User: The target is papillomavirus protein E6: MARPSSVQGLCAATGAAFADLLLPCSFCLRFLTSVEKSLFDAYPLQLQWKQGCAFGCCQSCIRKCALVERACYFQRKVTDSEVAGLLERVREACVRCGYCMRALGPPDKIQCCLERDLDLIRGKVRGRCGLCRLSVEG

The starting nanobody, numbered sequentially along its chain, is: EVQLVESGGGLVQPGGSLTLSCAASGFTVSTAVMAWYRQAPGKKRELVAYILRDGETDYMKSVKGRFTISRDNAKNSVYLQMNSLRAEDTAVYYCAALPRKDGPNYWGQGTLVTVSS

The two are predicted to dock like this:
Amino acid sequence: MARPSSVQGLCAATGAAFADLLLPCSFCLRFLTSVEKSLFDAYPLQLQWKQGCAFGCCQSCIRKCALVERACYFQRKVTDSEVAGLLERVREACVRCGYCMRALGPPDKIQCCLERDLDLIRGKVRGRCGLCRLSVEG
Amino acid sequence: EVQLVESGGGLVQPGGSLTLSCAASGFTVSTAVMAWYRQAPGKKRELVAYILRDGETDYMKSVKGRFTISRDNAKNSVYLQMNSLRAEDTAVYYCAALPRKDGPNYWGQGTLVTVSS
Repeated sequence: MARPSSVQGLCAATGAAFADLLLPCSFCLRFLTSVEKSLFDAYPLQLQWKQGCAFGCCQSCIRKCALVERACYFQRKVTDSEVAGLLERVREACVRCGYCMRALGPPDKIQCCLERDLDLIRGKVRGRCGLCRLSVEG
Repeated sequence: EVQLVESGGGLVQPGGSLTLSCAASGFTVSTAVMAWYRQAPGKKRELVAYILRDGETDYMKSVKGRFTISRDNAKNSVYLQMNSLRAEDTAVYYCAALPRKDGPNYWGQGTLVTVSS
């Protein structure tokens, strides 16, 4: 069986209860809380495997990684043509929040298209989820 | 020239109903993603509902089950049926057309909805 990519998958593969699974952050080595394990799968994020050990990413570190990615790898704003293309495939397009890395649902994608709140960062289109929209203002 | 003209706003009691209309000219509403947005005093503009080109709709969580977006291609219009209105629904409501090709979004002027005893 291939190595699991999710916390739920790791629980199934090891027989561990979700609450009992100890999952370290790959950056700070702190164990994820139960809420953080649930968010990891809901985003979704993928487990990293180092020397046979599984690692996730805590909420604090994922936000720091997103900040660094934006600061260091920002390329440009998404063009009007690219917005039109995104709207053609709004349900299928994979767009993550550039501040917390959560995958955006269609309402957040449409909000970003309307506000032109879409950036090209490290070759990926990044938007802003509802929660991050409330906490960050230009 | 593209224009979106909202109408139907007004004062209504909590629990009441109201229908907003958005008449479009200069383009065909079925060729665009059409949306309703609102901005309450002191708050950011937020998406309320949208209708995709194929007719699929969705709503923000707080209005789901109470609001219905619809499109009438013969009248080139989009509507927002608002039922079971609450004080927190008080806002200026805007109709928007998202891009169909290279170009800007289009917005209406807004129509005020006040939900008050």

Reply: Every structure and binding outcome here is predicted rather than measured.

User: Would a mutant with E56R, P99L and D102T bind less well than the starting baseline?

Reply: Yes, it is predicted to bind far less well, and it has no reliable pose. In the baseline, binder E56 forms a salt bridge with target R91, binder D102 hydrogen-bonds to target S81, and binder P99 grazes target L87. Arginine facing arginine may be repulsive, but the three mutations cannot be judged separately.

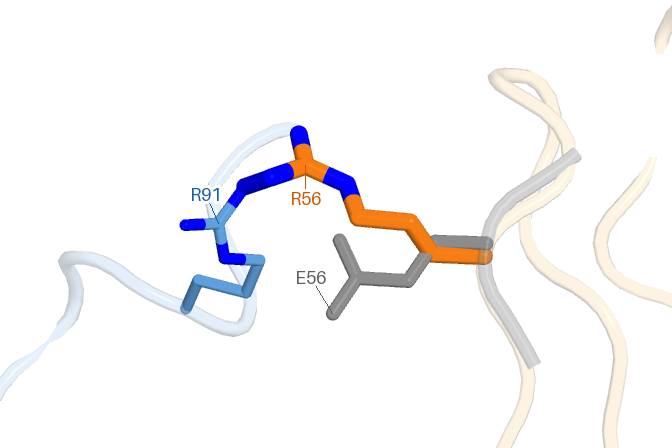
E56R is shown by target R91, with the old side chain gray, the new one orange and the target blue. Dashes in these pictures mark polar contacts in a single prediction; only those that persist from model to model count as bonds in the text.

User: Does L98F improve recognition of the target?

Reply: No, predicted recognition worsens. Binder L98, in CDR3, rests against target L87, C113 and L114. The mutant cannot be placed with confidence, but a rigid ring may fit this hydrophobic patch less well than leucine.

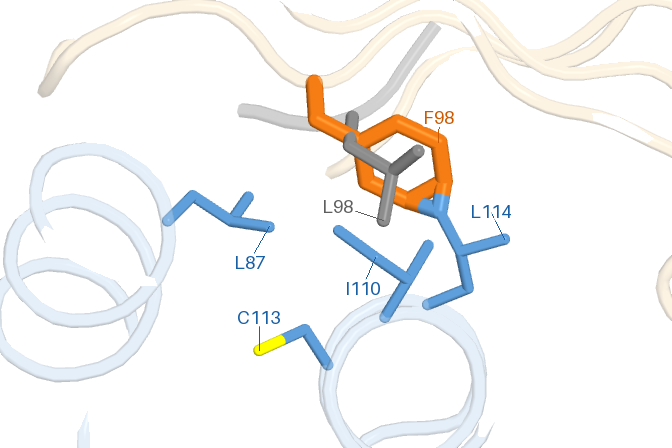
L98F is shown with target L87, I110, C113 and L114.

User: Rank D54Y against the baseline: which binds more strongly?

Reply: The baseline is predicted to be stronger. Binder D54, in CDR2, has no steady partner on the target, and the mutant's pose is uncertain, so contacts do not explain the loss.

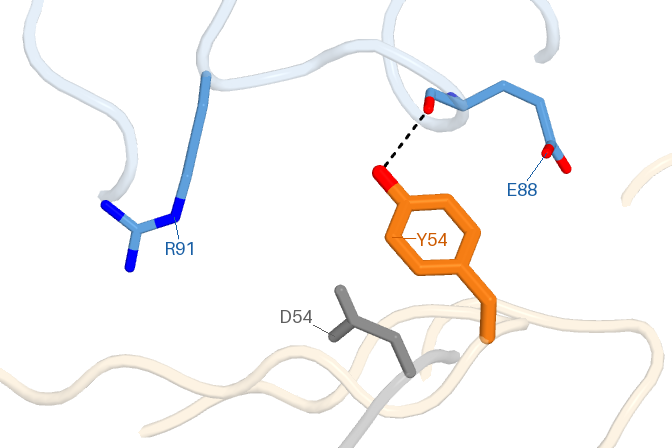
D54Y is shown with target E88 and R91.

User: Compare L98W with the baseline: which binds more tightly?

Reply: The baseline does, by a large predicted margin. No dependable pose emerges for the mutant. Tryptophan is bigger than phenylalanine and costs more, which suggests limited room beside target L87, C113 and L114.

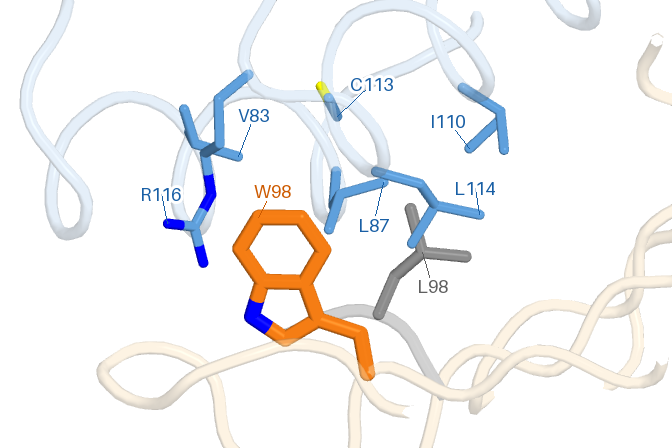
L98W is shown with target V83, L87, I110, C113, L114 and R116.

User: Will N105P let the binder engage the target more strongly?

Reply: Yes, more strongly in the prediction, so it becomes the baseline. Binder N105, in CDR3, touches target L114 and hydrogen-bonds to its backbone. Proline gives up that bond but lies against target L114 and R116, and may stiffen the loop. Other contacts shift too: binder Y37 gains target E115, for example, while binder L52 loses target V90.

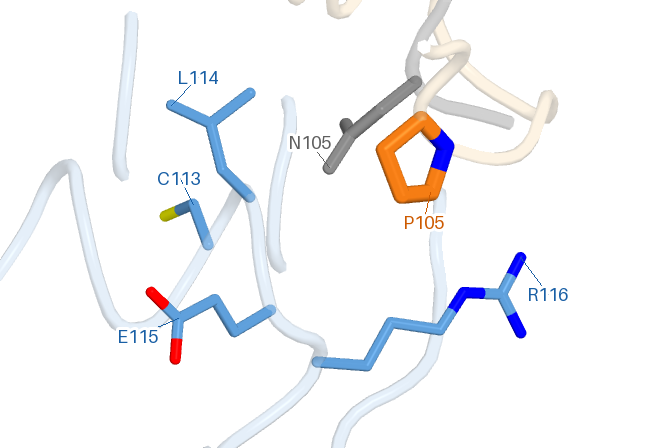
N105P is shown with target C113, L114, E115 and R116.

User: Would a mutant with A35K, E56N and D102P bind less well than this baseline?

Reply: Yes, predicted binding is far weaker, with no trustworthy pose. Binder A35, in CDR1, just reaches target L114, so lysine may force a charge against a hydrophobic surface. E56N removes the charge that pairs with target R91. Binder D102 now only brushes target D80 and S81, but proline could distort CDR3. Any of these may contribute.

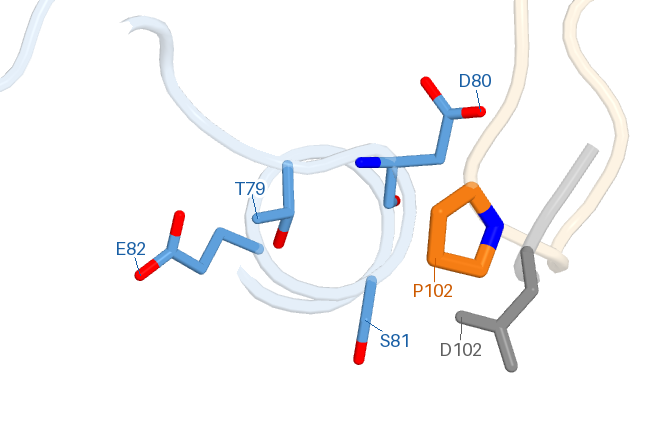
D102P is shown with target T79, D80, S81 and E82, with the mutant laid onto the baseline's pose.

User: Does K101Y improve recognition?

Reply: Yes, modelled recognition improves, and the mutation is carried forward. Binder K101, in CDR3, contacts target A84, whereas tyrosine reaches A84, L87 and E88. Its broad ring probably covers that target helix better. Among other shifts, binder Y50 gains target P106 and binder L98 loses its packing against target L87.

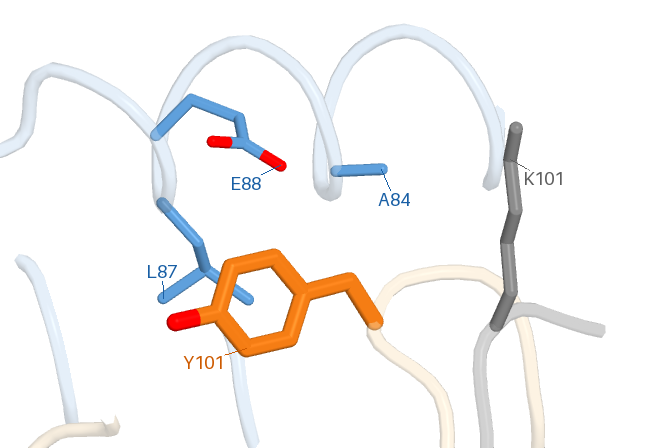
K101Y is shown with target A84, L87 and E88, with the old binder laid onto the new pose.

User: How does L98A rank against the baseline?

Reply: The baseline is predicted to bind more strongly. Binder L98 sits against target L114, while alanine only skims L87 and L114. A new salt bridge from binder R100 to target E88 apparently does not compensate. With both larger and smaller residues losing, this position seems to favor a medium-sized hydrophobic side chain.

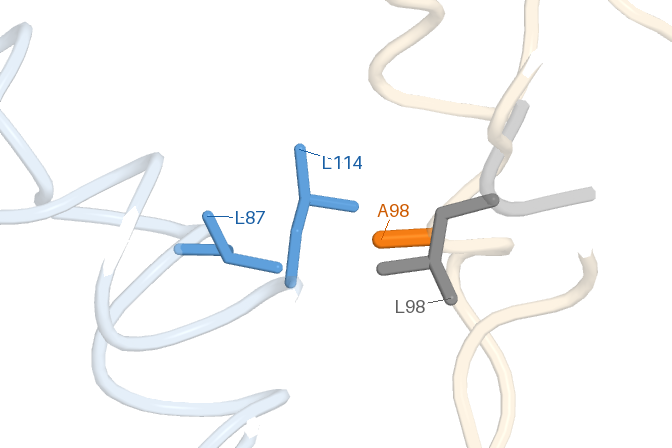
L98A is shown with target L87 and L114.

User: Which binds more tightly, Y50L or the baseline?

Reply: The baseline, by a wide computed margin. Binder Y50, in CDR2, lies across target P106, P107 and I110, while the mutant has no convincing placement. Aromatic rings stack well on prolines, and leucine probably cannot replace that flat face.

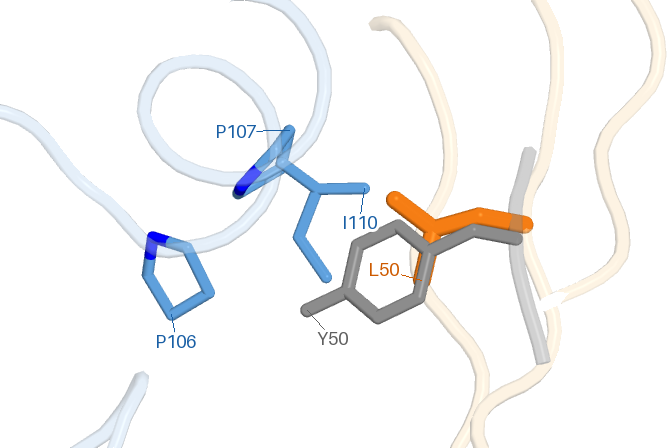
Y50L is shown with target P106, P107 and I110.

User: Will E56L strengthen engagement?

Reply: No, predicted binding is about as strong, so the baseline stays. Binder E56, in CDR2, both touches target R91 and pairs with its charge. Leucine keeps only the packing, which suggests that this salt bridge is dispensable.

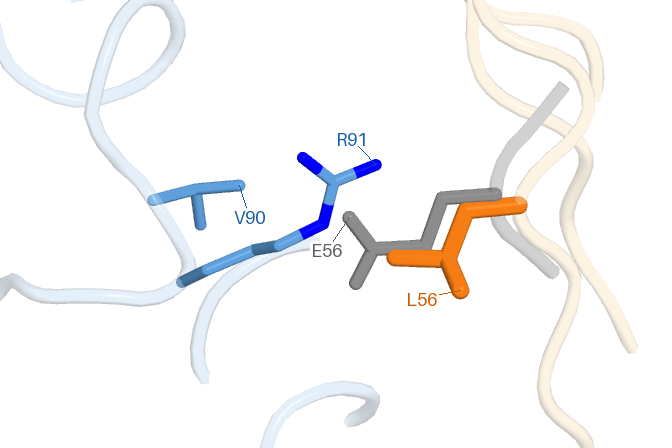
E56L is shown with target V90 and R91.

User: Would a mutant with V33L, D102E and G103W bind less well than the baseline?

Reply: No, it is predicted to bind better, and all three mutations join the baseline. In CDR1, binder V33 hardly reaches target I110 and L114, whereas the longer leucine settles against both and L87. In CDR3, binder W103 trades glycine's backbone hydrogen bond to target R116 for packing against E115 and R116, while binder E102 loses aspartate's contact with target D80. Elsewhere, target R91 gains a backbone hydrogen bond from binder T57 and a salt bridge with binder D58, and binder L98 eases away from target L114. Added packing plausibly drives the gain, but no mutation is isolated.

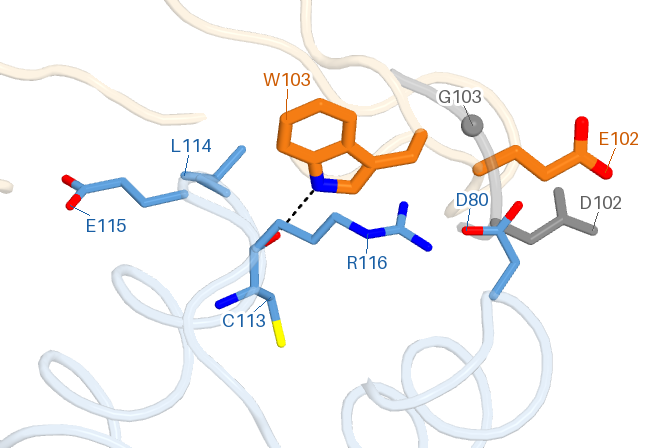
G103W and D102E are shown with target D80, C113, L114, E115 and R116, with the old binder laid onto the new pose.

User: Does D54N improve recognition?

Reply: No, predicted recognition is essentially unaffected, and the baseline keeps D54. Neither residue contacts the target steadily. A replacement of similar size seems tolerated here, though tyrosine is not.

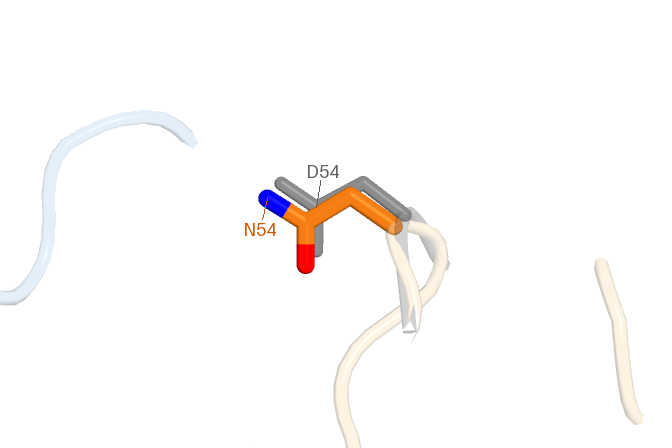
D54N is shown with no target residue close enough to draw.

User: Rank a mutant with L33Y, Y50W and L98N against the baseline: which is stronger?

Reply: The baseline is predicted to be far stronger, and the mutant's pose is unresolved. Binder L33 meets target L87, I110 and L114, binder Y50 covers target P106, P107 and I110, and binder L98 lightly touches target V83, L87 and L114. Larger rings may crowd this hydrophobic surface and asparagine may be too polar for it, but their shares are unknown.

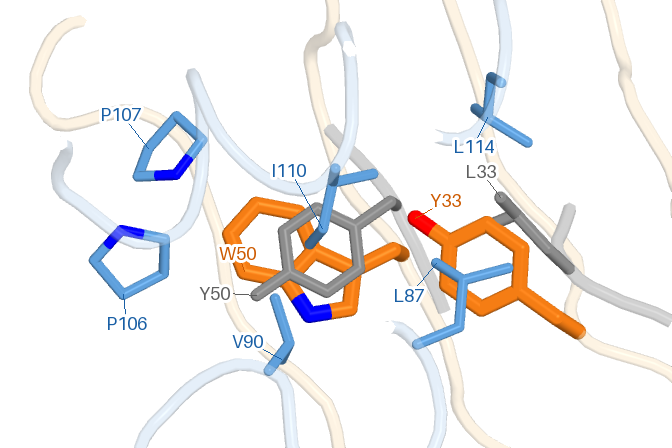
Y50W and L33Y are shown with target L87, V90, P106, P107, I110 and L114.

User: Compare R53S with the baseline: which binds more tightly?

Reply: Neither; they look equivalent in the prediction, and R53 stays. This CDR2 arginine forms a salt bridge with target E88, while serine makes no steady contact. The pair may add little because water competes for both charges.

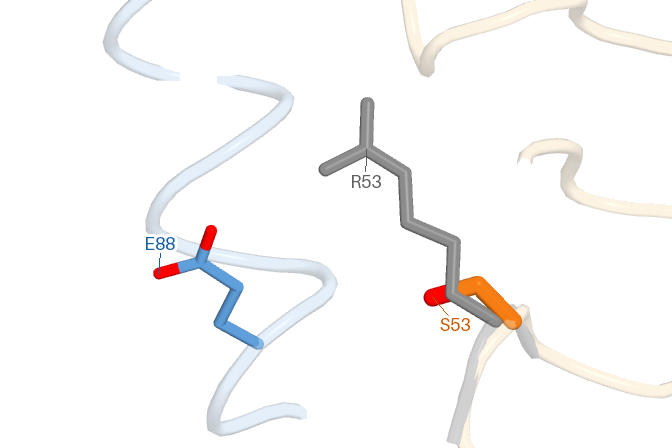
R53S is shown with target E88.

User: Will E102P let the binder engage more strongly?

Reply: No, it is expected to engage far less strongly. Binder E102 has no steady target contact and the mutant has no reliable pose, so contacts offer no explanation. Proline restricts the backbone and may misplace neighboring binder Y101 and W103. Loop distortion would also fit the earlier mutant containing D102P.

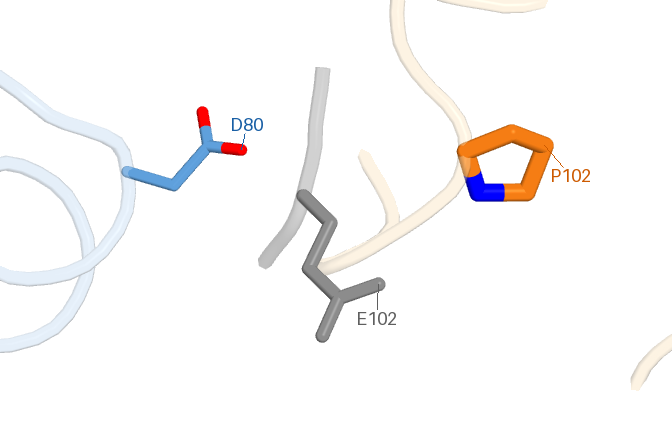
E102P is shown with target D80, with the mutant laid onto the baseline's pose.

User: Which design ranks best overall?

Reply: The design with V33L, K101Y, D102E, G103W and N105P is predicted to bind far better than the start, with a confidently modelled interface.

Its sequence is: EVQLVESGGGLVQPGGSLTLSCAASGFTVSTALMAWYRQAPGKKRELVAYILRDGETDYMKSVKGRFTISRDNAKNSVYLQMNSLRAEDTAVYYCAALPRYEWPPYWGQGTLVTVSS

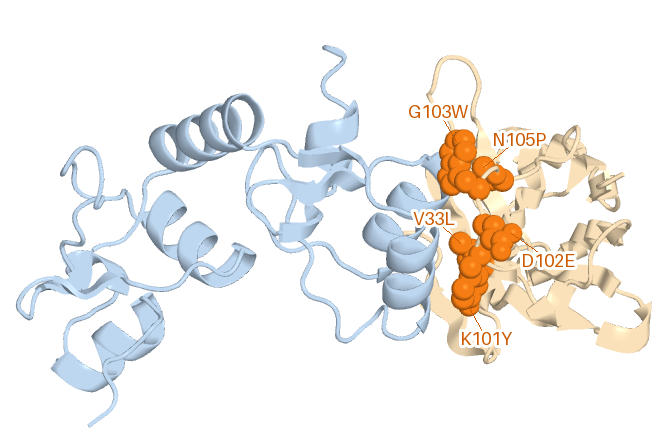
The whole complex is shown with the target pale blue, the binder pale orange and side chains that differ from the start as orange spheres.

User: What does this target want from a binder?

Reply: The predictions favor well-fitted hydrophobic and aromatic packing. Single mutations support binder Y50 over target P106, P107 and I110, binder Y101 against target A84 and L87, binder P105 against target L114, and a medium-sized leucine at binder position 98. Binder L33, on target L87, I110 and L114, and binder W103, on target E115 and R116, are favored as a set with E102. The binder's framework Y37 and L47 extend the interface around target Q111, though neither is varied.

The salt bridges from binder R53 and E56 appear individually dispensable. On the binder, the predictions argue against aromatics or alanine at 98, leucine at 50, tyrosine at 54 and proline at 102.